# Side-chain swaps in a minibinder against a viral rhodanese domain protein

The target was a rhodanese domain-containing protein from a viral metagenome. Its site combined a hydrophobic patch on helices with loops rich in charged residues.

Target sequence: MGNSQSVTKINFEDVQFAINTKQYILINTLGDGDQDCLIHGTINAMQEVDLFTNLIKKDNKNIRIIVYGRNCADDKLSTKVKQLADLGFYNVYVYVGGLFEWMLLQDIYGSKEFPTTKKEVDFLKYNSKKRLNVNLMLE

Starting binder: NKIREEVESYEERLRQRAGSMGSSEDAIDYLRIMLFLRRLRLNVLETSPDAGDPETQMEIEIVRREIAVVIDMIEEYEAQQ

Predicted complex (target, then binder):
Amino acid sequence: MGNSQSVTKINFEDVQFAINTKQYILINTLGDGDQDCLIHGTINAMQEVDLFTNLIKKDNKNIRIIVYGRNCADDKLSTKVKQLADLGFYNVYVYVGGLFEWMLLQDIYGSKEFPTTKKEVDFLKYNSKKRLNVNLMLE
Amino acid sequence: NKIREEVESYEERLRQRAGSMGSSEDAIDYLRIMLFLRRLRLNVLETSPDAGDPETQMEIEIVRREIAVVIDMIEEYEAQQ
């Protein structure tokens, strides 16, 4: 059996807990141009270099970090987690559901339970691509 | 008032998004998904243990008006066919 390098995957209840306790750093893989609407408390990607540079200089690598992507099909999470592990950060958690799951839950249950940094009505833009039966209407 | 402002902001954002799509059919498909989700939200609010609370009733009114907005938008795009 190969070595397990699995990272702890957390659900939306864990993210709610993290927001309320304010003892976690939330970061994302959305891209520099997609930082307008984030899960509440998320560090803007353009501020991450300064943040982690300071943490490394202070040898503060036991800080708790949550990483999330755009949606459940995100392929950037593993790379970002590996980068953090290579820098010595070992309290890393992954919210696989991502921003789309959070926004869908916000639409259903409200922004009090699922806060974000900005209101975004067009949350379907965060969904993954449809892959099946895309040409059936033309046939 | 707060209800009118919420509904107007919702309408403006949806019109911007639907208007950016490549065809009326794409806009209608998008709006039908949004309509389904707004109806789901309404059902969640109306069946909540908190449904009788004044704040929940205000949200129900907002969502009902948003549903009406989406239906009107779908009809507008259908008339352009």

All structures and outcomes here came from computational predictions of the interface, not from measurements.

The helical binder had 81 residues, so residues numbered 100 or above are the target's. Binder helix 1 ran along the loop from Lys119 to Asp122, helix 2 covered Ile108, Tyr109, Phe123 and Leu124, and helix 3 reached Lys112. Each variant was compared with its parent, the best design so far.

## Trp13, Glu38 and Arg55

With tryptophan in place of Arg13, glutamate in place of Arg38 and arginine in place of Glu55, predicted affinity fell sharply. The old residues had all formed salt bridges: Arg13 with Glu120 and Asp122, Arg38 with Asp107, and Glu55 with Lys112. The charge reversals may have caused repulsion, but no reliable pose emerged to show it.

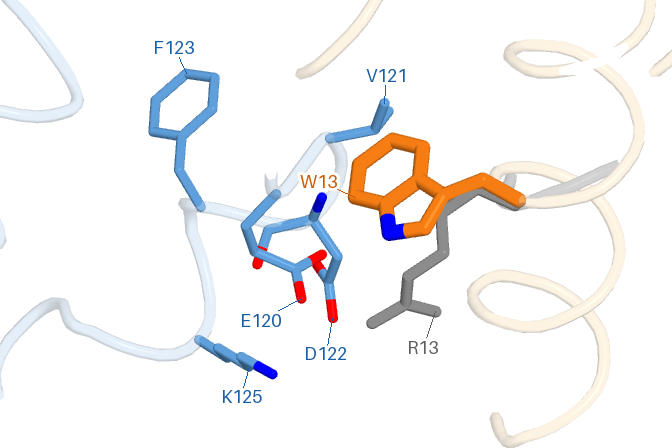
Tryptophan (orange) in place of binder Arg13 (gray), overlaid on the parent's pose, with target Glu120, Val121 and Asp122 in blue. Here and below, any dashes link polar atoms that lie close in one sampled model; a bond that most other predictions lack is treated as absent in the text.

## Asp6 and Gln41

Aspartate in place of Glu6 and glutamine in place of Arg41 were predicted to be very harmful. Glu6 had paired with Lys119, while Arg41 had lain against Ile108 and hydrogen-bonded to its backbone. Shorter side chains might not reach, though the binder's placement was uncertain.

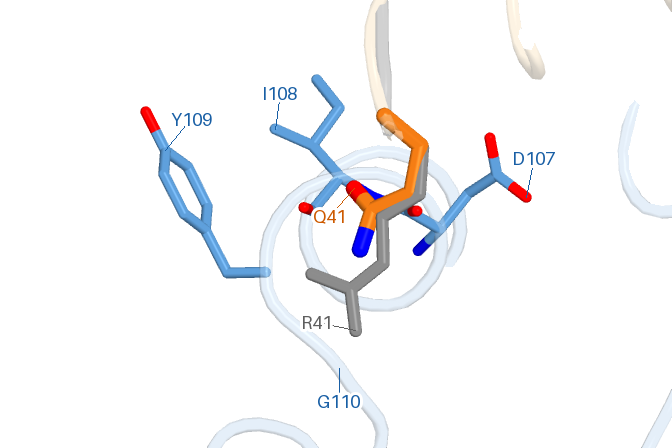
Glutamine in place of Arg41, overlaid on the parent's pose near target Ile108 and Tyr109.

## Asn17 and Tyr34

The variant with asparagine in place of Arg17 and tyrosine in place of Met34 scored below the parent. Tyr34 kept methionine's contacts with Phe123 and Leu124, adding hydrogen bonds to Asp122 and nearby target backbone. Asn17 also hydrogen-bonded to Asp122, but that aspartate lost its salt bridges to Arg17 and Arg13, perhaps outweighing the gains.

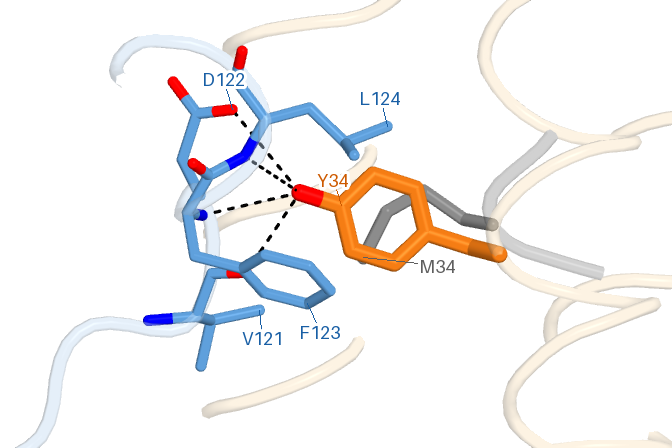
Tyrosine in place of Met34, with target Val121 through Leu124.

## Lys14 and Arg30

Lysine in place of Leu14 and arginine in place of Tyr30 were expected to reduce affinity greatly. Leu14 had rested on Val121, and Tyr30 on Asp122 and Leu124. No dependable pose remained, possibly because charged groups cover valine and leucine poorly.

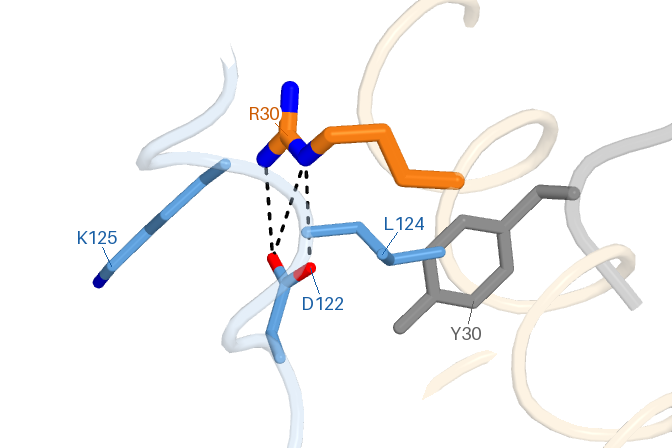
Arginine in place of Tyr30, with target Asp122, Leu124 and Lys125.

## His41 and Ile44

Histidine in place of Arg41 and isoleucine in place of Val44 scored far below the parent. Val44 had touched Tyr109, beside Arg41's hold on Ile108. Isoleucine adds bulk and histidine lacks arginine's reach, but without a trustworthy complex neither could be singled out.

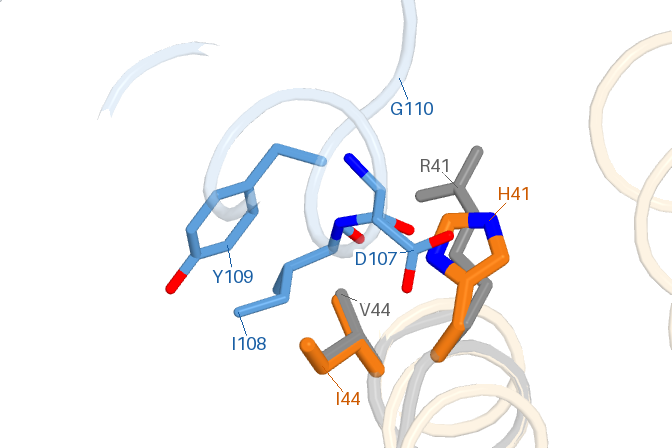
Histidine and isoleucine in place of Arg41 and Val44, overlaid on the parent's pose near target Ile108 and Tyr109.

## Gln6 and Pro14

With glutamine in place of Glu6 and proline in place of Leu14, predicted affinity fell steeply. The pose became doubtful. Glutamine removed the charge facing Lys119, and proline, lacking a backbone amide hydrogen, may have distorted helix 1 where leucine had met Val121.

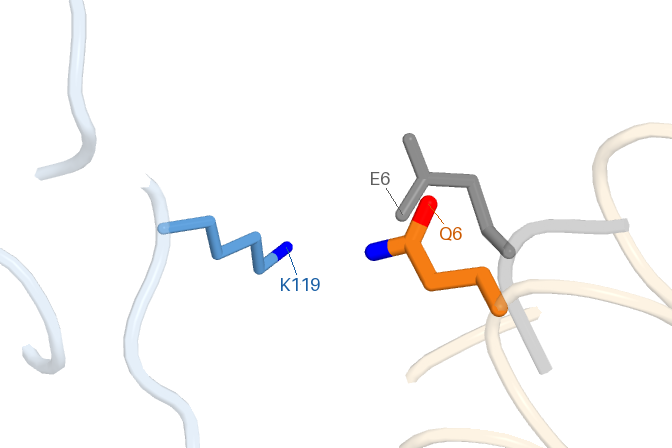
Glutamine in place of Glu6, with target Lys119.

## Tyr6 and Gly17

Tyrosine in place of Glu6 and glycine in place of Arg17 were predicted to be severely harmful. Neither could maintain the salt bridges to Lys119 and Asp122, and glycine tends to loosen helices. The binder could not be placed with confidence.

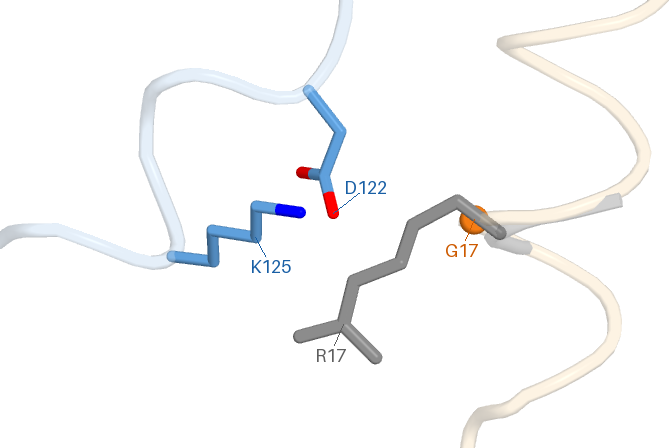
Glycine in place of Arg17, overlaid on the parent's pose near target Asp122 and Lys125.

## Tyr17 and Met40

Putting tyrosine in place of Arg17 and methionine in place of Leu40 was expected to reduce affinity sharply. Asp122 lost a charged partner, and the leucine against Ile108 gave way to a more flexible chain. Either might explain why no convincing pose appeared.

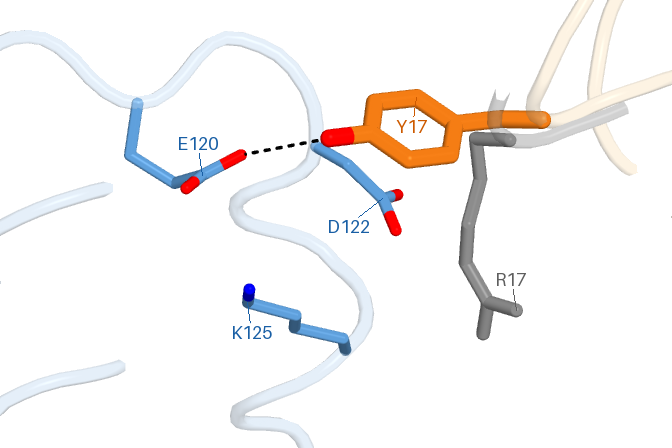
Tyrosine in place of Arg17, with target Glu120, Asp122 and Lys125.

## Asn6, Glu13 and Leu41

Asparagine in place of Glu6, glutamate in place of Arg13 and leucine in place of Arg41 scored far below the parent. The geometry was unresolved, but Glu13 would probably face acidic Glu120 and Asp122. The other swaps removed the groups that had bonded to Lys119 and the Ile108 backbone.

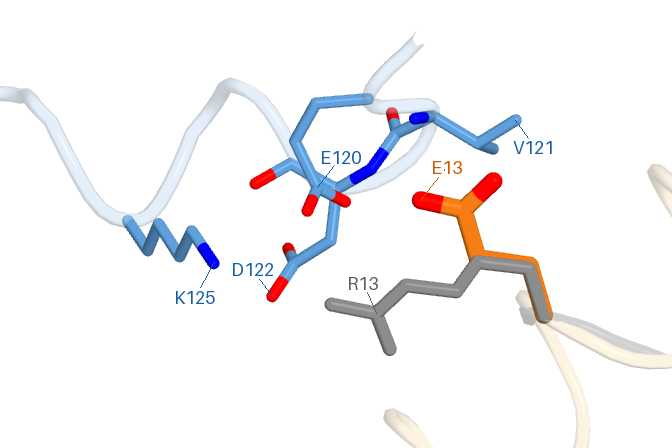
Glutamate in place of Arg13, overlaid on the parent's pose near target Glu120 and Asp122.

## Val34 and Phe44

With valine in place of Met34 and phenylalanine in place of Val44, predicted affinity fell. Phe44 still met Tyr109, but Val34 lost Phe123 and only grazed Leu124, suggesting it was too short. Elsewhere, Leu14 left Val121 and Arg13 lost its bridge to Asp122.

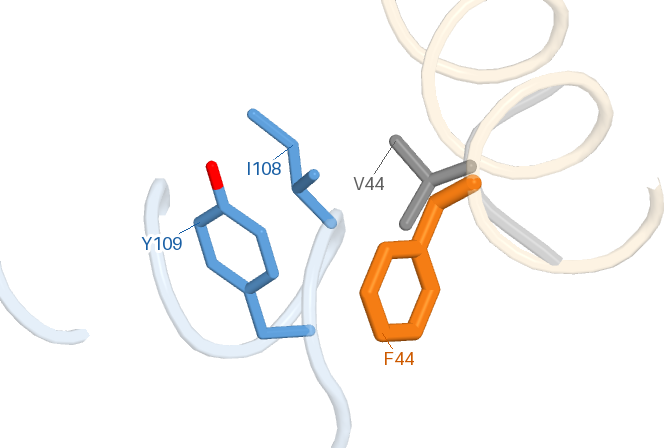
Phenylalanine in place of Val44, with target Ile108 and Tyr109.

## Trp13, Phe14 and Ile37

Tryptophan in place of Arg13, phenylalanine in place of Leu14 and isoleucine in place of Leu37 were predicted to be harmful. Trp13 lay against Val121 and Asp122 without salt bridges, Phe14 kept Val121, and Ile37 added Leu104 and Asp107 to its Phe123 contact. Tyr10 lost Val121, but the contacts did not clearly explain the decline.

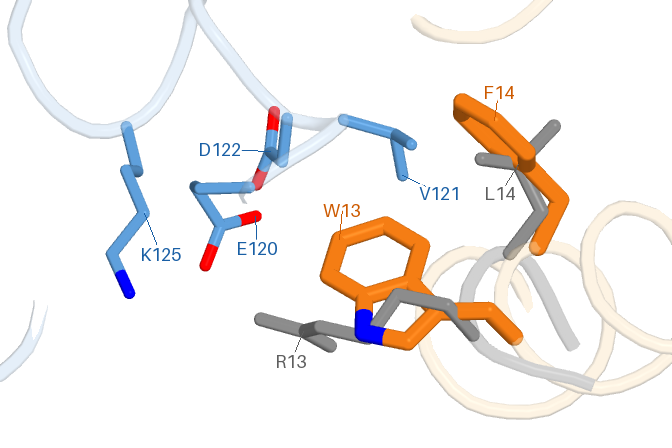
Tryptophan and phenylalanine in place of Arg13 and Leu14, with target Val121 and Asp122.

## Gln17 and Trp55

Glutamine in place of Arg17 and tryptophan in place of Glu55 were expected to reduce affinity drastically. These neutral residues could not form the old salt bridges to Asp122 and Lys112, a plausible reason why the pose became unreliable.

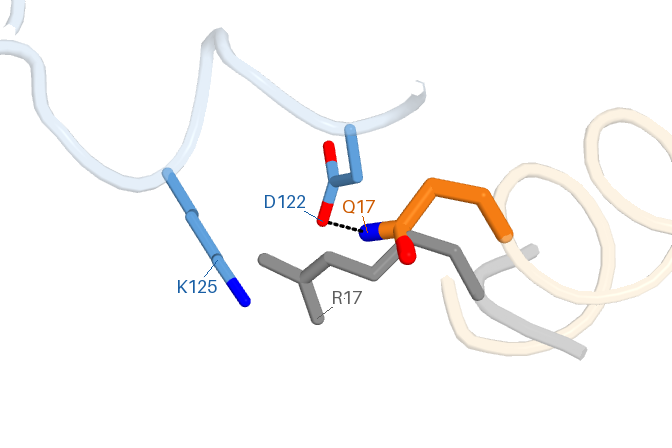
Glutamine in place of Arg17, with target Asp122 and Lys125.

## Asp6, Arg14 and Tyr41

With aspartate in place of Glu6, arginine in place of Leu14 and tyrosine in place of Arg41, predicted affinity fell a long way. No clear binding mode emerged. A shorter reach toward Lys119, a charge against Val121 and the loss of arginine's bond to Ile108 could each have contributed.

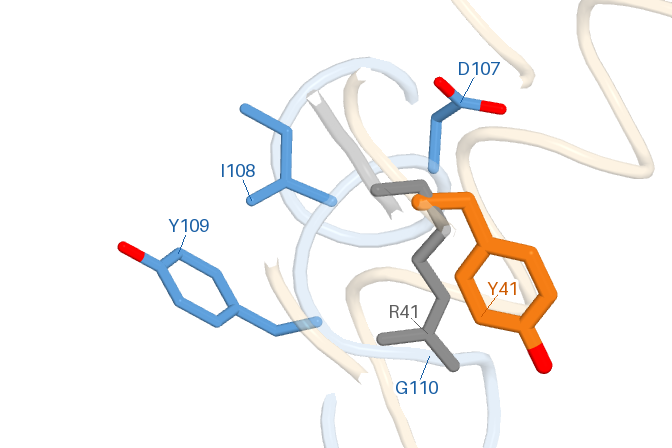
Tyrosine in place of Arg41, overlaid on the parent's pose near target Ile108 and Tyr109.

## Lys17, Lys37 and Ile38

Lysine in place of both Arg17 and Leu37, with isoleucine in place of Arg38, scored far below the parent. Position 17 stayed positive, but the nonpolar partner of Phe123 became charged and the charged partner of Asp107 became nonpolar. Both looked like mismatches, although the pose was too uncertain to tell.

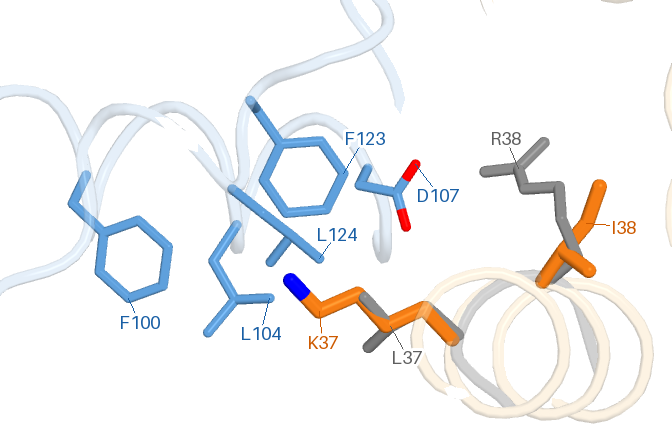
Lysine and isoleucine in place of Leu37 and Arg38, overlaid on the parent's pose near target Leu104, Asp107 and Phe123.

## Arg2 and Ala9

Arginine in place of Lys2 and alanine in place of Ser9 were predicted to be helpful. Neither position touched the target consistently before or after, though Arg13 gained packing against Asp122. Alanine favors helices and may have steadied helix 1. This variant replaced the starting design as parent.

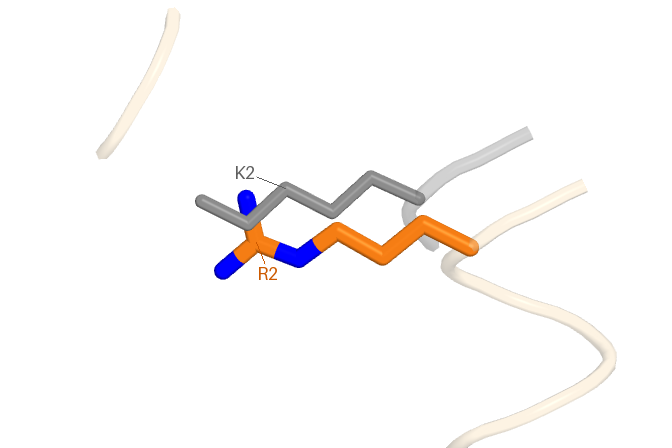
Arginine in place of Lys2, with no target residue near enough to draw.

## Met13 and Arg75

With methionine in place of Arg13 and arginine in place of Glu75, predicted affinity rose. Met13 stayed against Val121 and Asp122, giving up the salt bridges but perhaps relieving repulsion from Lys125. Position 75, on helix 3, remained without a lasting target contact.

Elsewhere, Arg17 shifted its packing from Asp122 to Leu124, Leu37 reached Ile108, and Arg41 gained a hydrogen bond to the Tyr109 backbone. Tyr10 lost Val121, and Tyr30 its hydrogen bond to Asp122. Both swaps were carried forward.

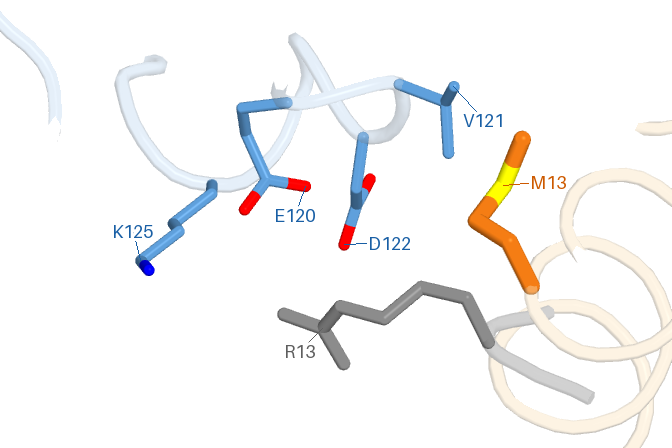
Methionine in place of Arg13, with target Glu120, Val121, Asp122 and Lys125.

## Val3, Arg16 and Arg66

Valine in place of Ile3, with arginine in place of both Gln16 and Glu66, was expected to enhance affinity. None of the old residues had engaged the target steadily, nor did Val3. Arg16 just brushed Asp122, Arg66 grazed Val121, and Arg2 now approached the like-charged Lys119. Added positive charge may have suited the loop's acidic residues, but these contacts explained little. All three swaps were kept.

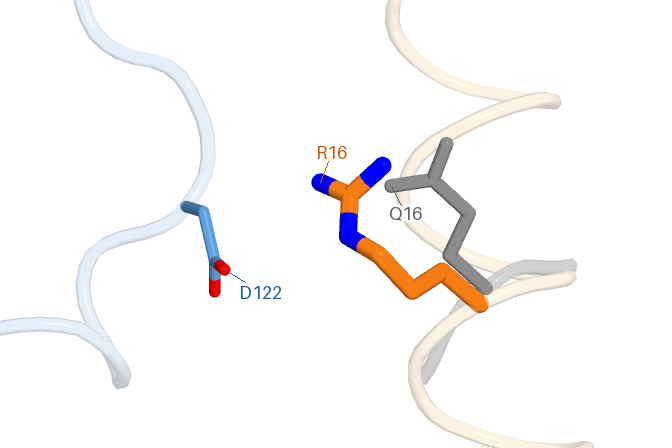
Arginine in place of Gln16, with target Asp122.

## The final design and what the target wants

That last variant was the best overall and scored far above the start, with a confidently predicted interface. It carried Arg2, Val3, Ala9, Met13, Arg16, Arg66 and Arg75.

Final binder: NRVREEVEAYEEMLRRRAGSMGSSEDAIDYLRIMLFLRRLRLNVLETSPDAGDPETQMEIEIVRRRIAVVIDMIREYEAQQ

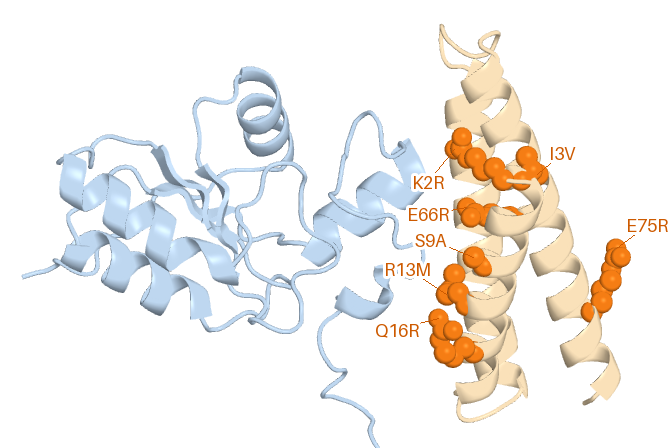
The final complex, with the target pale blue, the binder pale orange and side chains changed from the start as orange spheres.

The predictions favored keeping the hydrophobic face of binder helix 2: Tyr30 on Leu124, Met34 on Phe123, Leu37 on Ile108 and Phe123, Leu40 on Ile108, and Val44 on Tyr109. Around it, they favored long charged side chains, with Glu6 pairing with Lys119, Arg17 with Asp122 and Arg38 with Asp107, and Arg41 bonding to the backbone of Ile108 and Tyr109. Position 13 accommodated a flexible, nonpolar methionine against Val121 and Asp122.

They disfavored variants that neutralized Arg17, replaced Glu6, Arg38 or Arg41, charged the packing positions 14, 30 or 37, or put proline or glycine in helix 1. Predicted gains came with helix 2 intact and arginines added outside the core interface. Because swaps always came in groups, each one's contribution remained an inference.